# Fitting a helical minibinder to a bacterial DUF5615 protein

The starting design is a 63-residue minibinder with four helices, seated against a bacterial DUF5615 domain-containing protein.

Target: MTDIKLLADMNISPQTVTALQQQGLDIIRVSEVMDGTASDLEILEFARQENRVIVTQDLDFSMLLALGGYNKPSLITLRLSLTDPNIVTQKLIDTIPQVEQILTEGGAVTIEDASVRTRRLPMR

Starting design: QSYYEIELEKAKGMSKEERVKFGAALYAKRFGLAPSERKEIEDRLRKLSKEDVYDFIDDALAQ

The predicted pose of the binder on its target:
Amino acid sequence: MTDIKLLADMNISPQTVTALQQQGLDIIRVSEVMDGTASDLEILEFARQENRVIVTQDLDFSMLLALGGYNKPSLITLRLSLTDPNIVTQKLIDTIPQVEQILTEGGAVTIEDASVRTRRLPMR
Amino acid sequence: QSYYEIELEKAKGMSKEERVKFGAALYAKRFGLAPSERKEIEDRLRKLSKEDVYDFIDDALAQ
Repeated sequence: MTDIKLLADMNISPQTVTALQQQGLDIIRVSEVMDGTASDLEILEFARQENRVIVTQDLDFSMLLALGGYNKPSLITLRLSLTDPNIVTQKLIDTIPQVEQILTEGGAVTIEDASVRTRRLPMR
Repeated sequence: QSYYEIELEKAKGMSKEERVKFGAALYAKRFGLAPSERKEIEDRLRKLSKEDVYDFIDDALAQ
């Protein structure tokens, strides 16, 4: 559980990042390691090199992974009707332990209001 | 029924080639791609299974 390292896209609230750090997770924000003008492809490459799972509310990373045929980085995408930081935080705390294996091996996880979808990478 | 729900339901009835064309069109519109660039996206989508192209369409429509 504690071996997963995360990289939070800027659409993830700082409050969520702080709360996850307080739970003992290794999570950093993109702004801590990259220029504010970094492209999604640059963020993907950094995450792959550093073996970090991208956490985002943006569906663009999932499409890029599919088109590029990448086996890493793993990805967590939140597709929630309510994006209050407390709701996002609780969804991540509840879901990450359930999907730790696929995130370690290479997977794309989509968290929805009532479900969690997983896909192995590379997408085939 | 929302635009997302209507279009995703239509995609369920599509053949793989129809899904590839639809997914590439959605992606091209989202990123402002030229017609020549759309063909490259179609070629990449053809490498995926019919089900994975459907999931790509779902992602493209959800935003």

The binder's Tyr27, Ile41, Arg44, Leu45 and Phe56 gather around a greasy helical patch formed by target Met63, Ala66 and Leu67. Polar contacts surround it: binder Arg30 pairs with target Asp60, while aspartates on the binder's fourth helix meet target Ser62, Arg79, Arg119 and Arg124.

All structures and outcomes here are computed predictions, not measurements. Each step mutates the parent, meaning the best design so far.

## Around the target's Met63 and Leu67

Q: What consequence do Arg44Phe and Asp59Ile have for binding?

A: Predicted binding becomes weaker. In the parent, binder Arg44 rests against target Leu67, and binder Asp59 hydrogen-bonds to target Ser62. Isoleucine's side chain cannot make that bond, a possible cost, but the variant has no reliable pose to inspect.

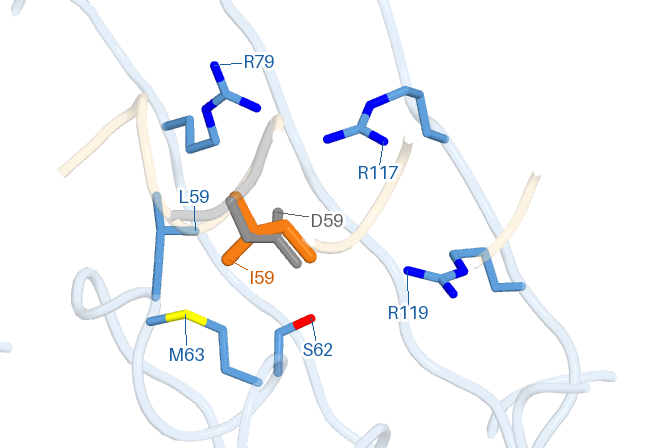
Asp59Ile, overlaid on the parent's pose near target Ser62 and Met63, with the old side chain gray, the new one orange and target residues blue. The close-ups each come from a single predicted structure, whose polar contacts are dashed; the description keeps to bonds found in a majority of the models.

Q: Do Arg44Val and Asp59Tyr favour binding or disfavour it?

A: They strongly disfavour it in the prediction, and the binder's placement becomes uncertain. Valine has less reach toward target Leu67, while tyrosine may crowd target Ser62. Either could be responsible.

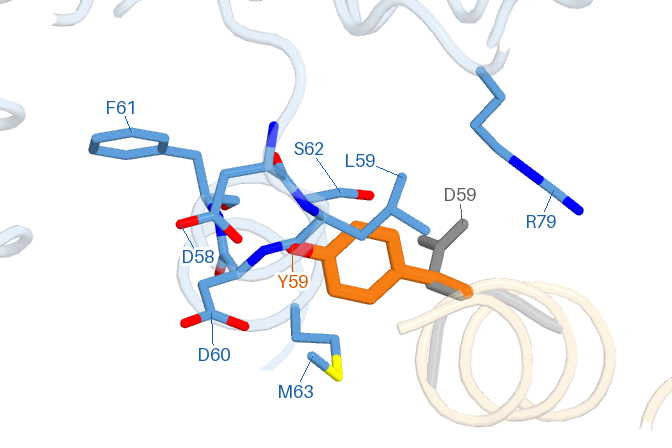
Asp59Tyr, overlaid on the parent's pose near target Ser62, Met63 and Arg79.

Q: What happens to binding with Arg44Lys and Asp52Phe?

A: It likely drops sharply, and no dependable pose emerges. Lysine keeps the charge beside target Leu67, whereas phenylalanine lacks the oxygens with which binder Asp52 can bond to target Arg124's backbone. This step cannot separate their effects.

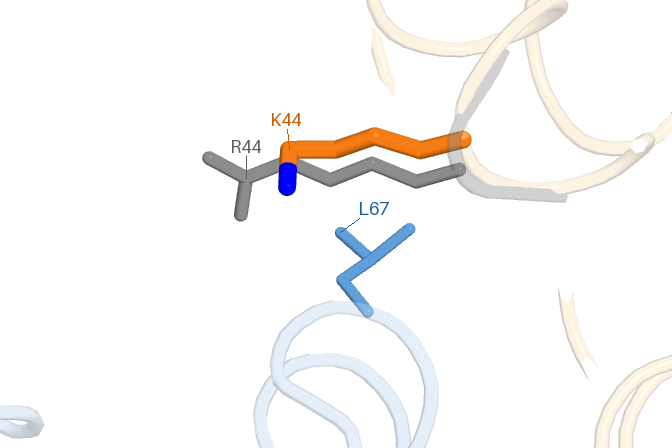
Arg44Lys, overlaid on the parent's pose beside target Leu67.

Q: What does Leu45Phe alone do to binding?

A: Modelled binding becomes much weaker. Leu45, on the binder's third helix, nestles against target Leu67. A rigid ring may be too bulky there, though the variant cannot be placed well enough to tell.

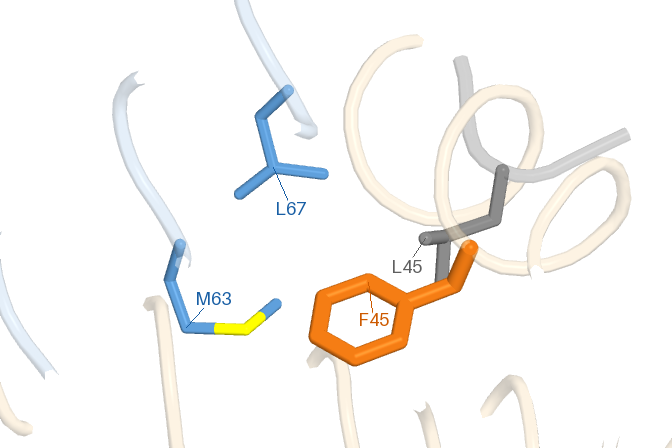
Leu45Phe beside target Met63 and Leu67.

Q: Does Tyr27Met help binding or hinder it?

A: It is predicted to hinder it greatly, leaving the pose unresolved. Tyr27, on the binder's second helix, spans target Met63 and Leu67. Flexible methionine is hydrophobic but probably a poor substitute for that broad, flat ring.

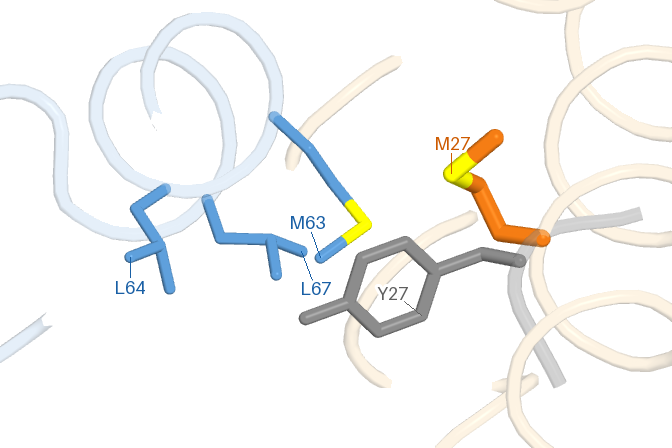
Tyr27Met beside target Met63, Leu64 and Leu67.

Q: What happens to binding in the Phe56Ile variant?

A: It likely falls steeply. Binder Phe56 covers target Met63, Ala66 and Leu67, and shorter, branched isoleucine may leave a gap. The variant has no trustworthy pose, and the starting design remains the parent.

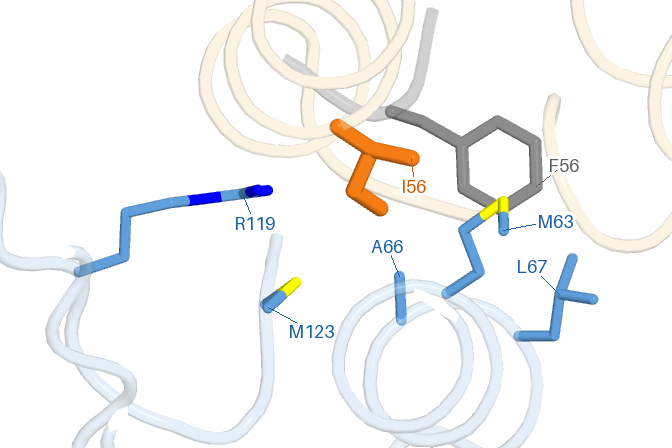
Phe56Ile, overlaid on the parent's pose near target Met63, Ala66 and Leu67.

## The target's C-terminal tail and helical face

Q: What consequence does Asp52Tyr have for binding?

A: Predicted binding becomes much stronger. Binder Asp52 touches target Arg124 and bonds to its backbone; tyrosine gives up the bond but lies against target Arg119, Met123 and Arg124. Wider packing may help, as may exchanging a charge, which is costly to shield from water, for a neutral polar group. This variant becomes the parent.

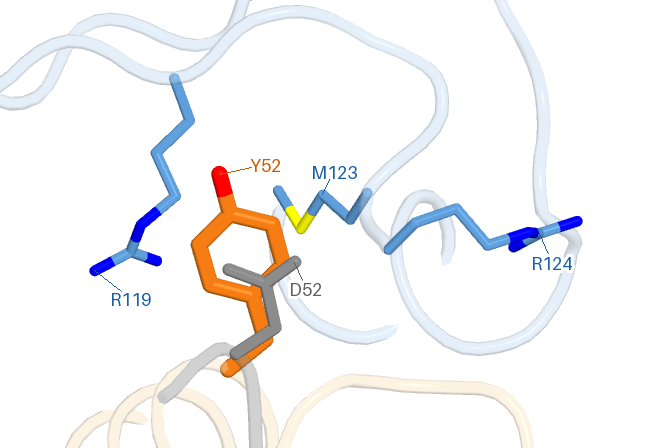
Asp52Tyr among target Arg119, Met123 and Arg124.

Q: Do Arg30Tyr and Ala62Trp favour binding or disfavour it?

A: They heavily disfavour it, by prediction. Binder Tyr30 touches target Asp60 and Met63 but loses arginine's salt bridge to Asp60. Binder Trp62 leans on target Leu59 and Arg79, which alanine only grazes.

Meanwhile, binder Asp59 trades contact with target Met63 for a salt bridge to Arg79, and binder Arg44 loses the parent's hydrogen bond to target Leu67's backbone. The added packing apparently cannot repay the losses.

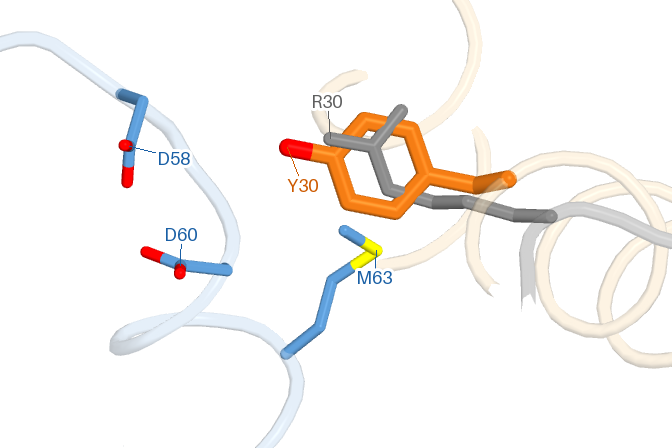
Arg30Tyr beside target Asp58, Asp60 and Met63.

Q: What happens to binding with Tyr27Gln and Leu45Arg?

A: It likely goes far down, with no settled pose. Both original side chains touch target Leu67, so putting polar and charged groups against this greasy surface is a plausible cause.

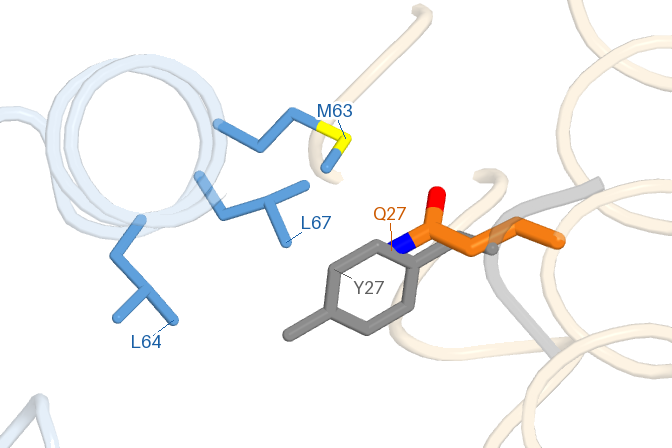
Tyr27Gln, overlaid on the parent's pose near target Met63 and Leu67.

Q: What effect do Lys21Ala and Tyr52Asn have on binding?

A: Predicted binding is about unchanged. Binder position 21 makes no lasting target contact either way. Binder Asn52 gives up packing against target Arg119 and Met123 but still touches Arg124 and bonds to its backbone, suggesting that a ring is not essential here. The parent keeps Lys21 and Tyr52.

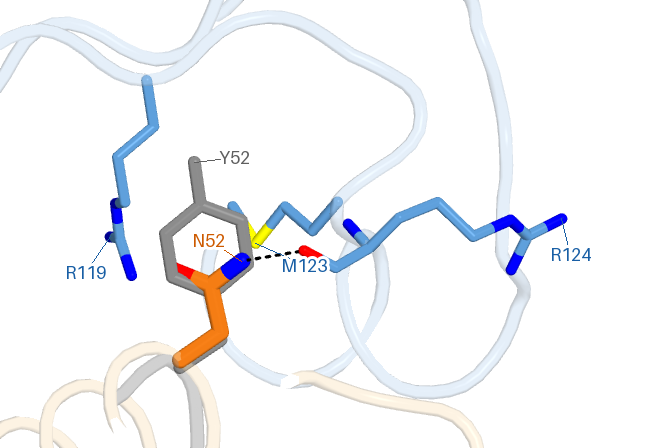
Tyr52Asn among target Arg119, Met123 and Arg124.

Q: Do Lys47Arg and Tyr52Trp work for binding or against it?

A: Strongly against it, as modelled. Binder position 47 loses only a glancing touch on target Arg124. Binder Trp52 lies against target Arg119 and Arg124 and bonds to the latter's backbone. It misses target Met123, but so does asparagine, so these contacts do not explain the drop.

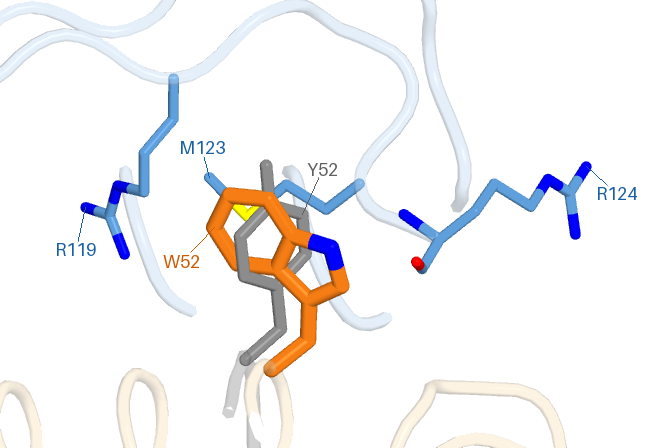
Tyr52Trp among target Arg119, Met123 and Arg124.

## The polar rim and the scaffold behind it

Q: What happens to binding in the Phe22Leu variant?

A: It likely drops a long way, and the pose becomes uncertain. Binder Phe22 has no consistent contact with the target, so the interface offers no direct explanation. The ring may support the binder's own fold.

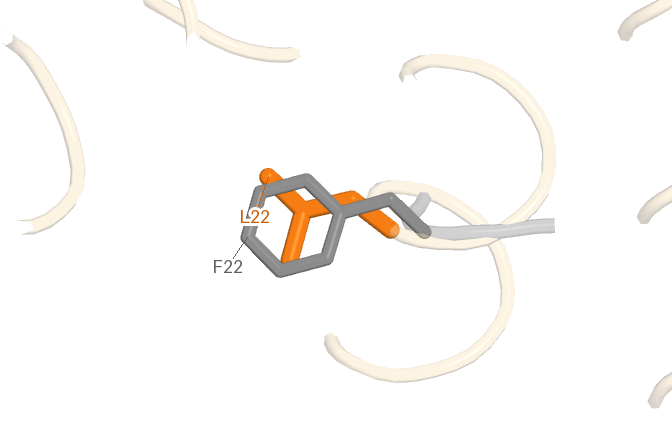
Phe22Leu, with no target residue near enough to draw.

Q: What consequence does Gln63Lys have for binding?

A: Computed binding becomes weaker. The binder's terminal Gln63 hydrogen-bonds to target Asp58 and rests on target Leu59, while lysine merely brushes Leu59. Losing that fit may matter more than gaining a positive charge near acidic residues.

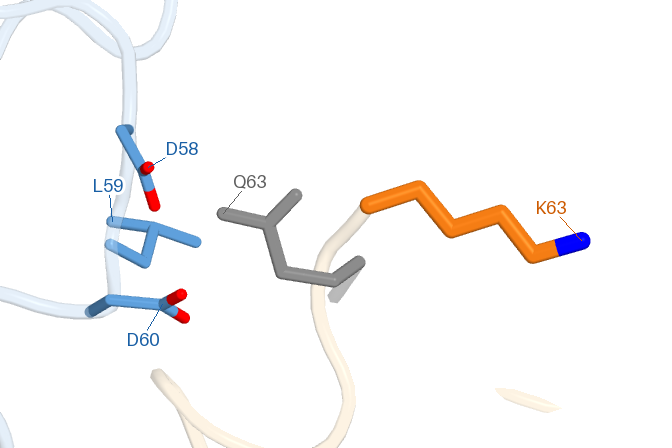
Gln63Lys beside target Asp58, Leu59 and Asp60.

Q: Do Asp55Asn and Asp59Asn favour binding or disfavour it?

A: They are expected to disfavour it severely, and no reliable pose is found. In the parent, binder Asp55 forms a salt bridge with target Arg119, and binder Asp59 bonds to target Ser62. Asparagine keeps roughly their shape without their charge, suggesting that this arginine-rich region prefers acidic partners.

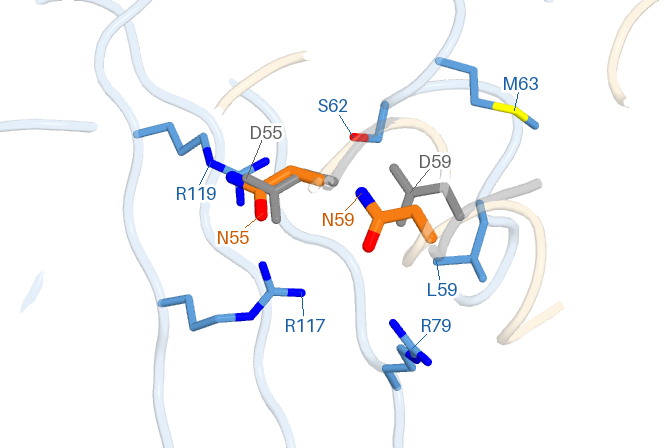
Asp55Asn and Asp59Asn, overlaid on the parent's pose near target Ser62, Arg79, Arg117 and Arg119.

Q: What happens to binding with Arg30Lys and Arg44Lys?

A: It likely goes up. Binder Lys30 keeps the salt bridge to target Asp60 and adds contact with Met63. Binder Lys44 still touches target Leu67, without arginine's backbone bond, and binder Gln63 gains a hydrogen bond to target Asp60. Slimmer side chains of the same charge may fit better, though neither mutation can be credited alone. Both pass into the new parent.

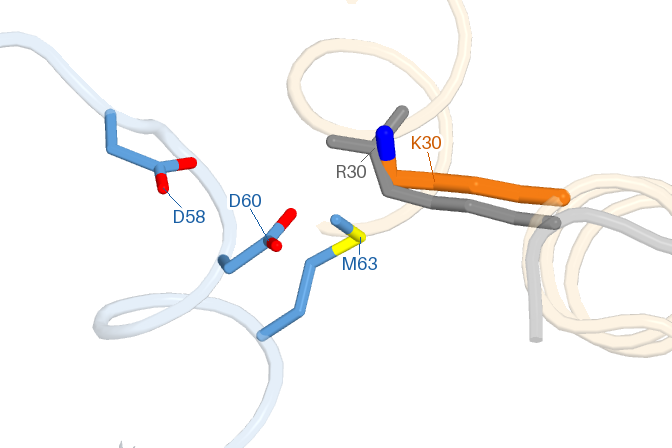
Arg30Lys beside target Asp58, Asp60 and Met63.

Q: What does Lys50Pro do to binding?

A: Predicted binding becomes weaker, so the parent stands. Neither side chain holds a target contact that would explain this. Proline restricts the backbone and might disturb neighbouring binder Ser49, which bonds to target Arg124.

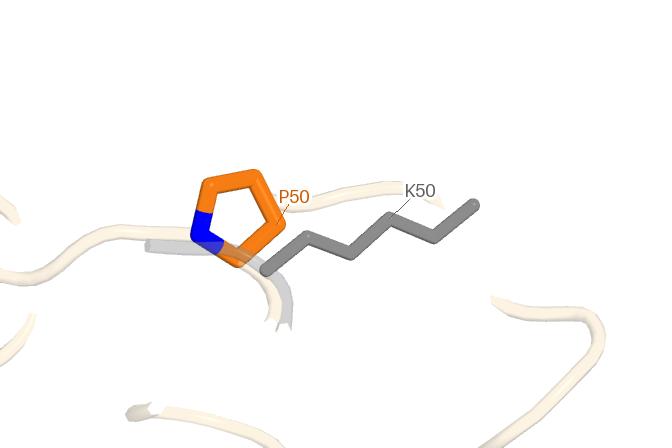
Lys50Pro, with no target residue close enough to show.

## The whole interface

The best design carries Arg30Lys, Arg44Lys and Asp52Tyr, and is predicted to bind far better than the start, with a confidently modelled interface.

Final design: QSYYEIELEKAKGMSKEERVKFGAALYAKKFGLAPSERKEIEDKLRKLSKEYVYDFIDDALAQ

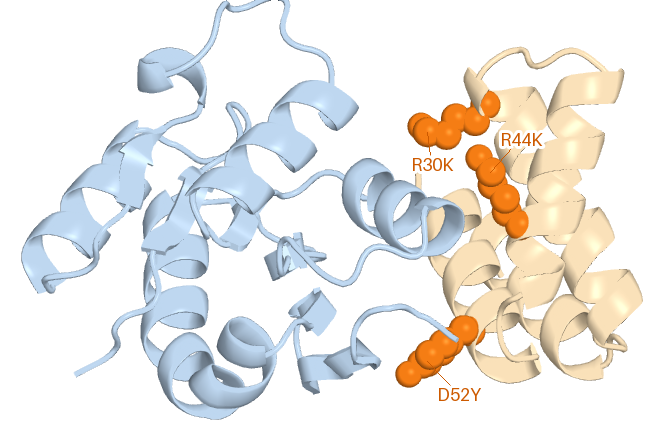
The final complex, with the target pale blue, the binder pale orange and the side chains changed by Arg30Lys, Arg44Lys and Asp52Tyr as orange spheres.

The predictions favour a closely fitted hydrophobic centre: aromatic binder Tyr27 and Phe56 over target Met63 and Leu67, with aliphatic binder Ile41 and Leu45 alongside. At the target's tail, binder Ser49 holds the backbone, and position 52 does best with a neutral side chain able to hydrogen-bond: tyrosine or, in a paired change, asparagine.

Around the rim, they favour complementary polar groups. Binder Lys30, introduced together with Lys44, meets target Asp60, and binder Gln63 bonds to target Asp58 and Asp60. Binder Asp55, Asp58 and Asp59 face target Arg79, Arg119 and Ser62.

They argue against reshaping the centre or making it polar, and against trading the charges at binder positions 30, 55 and 59 for neutral groups, although those trades appear only in pairs. Even away from the interface, they favour keeping binder Phe22 and avoiding proline at position 50.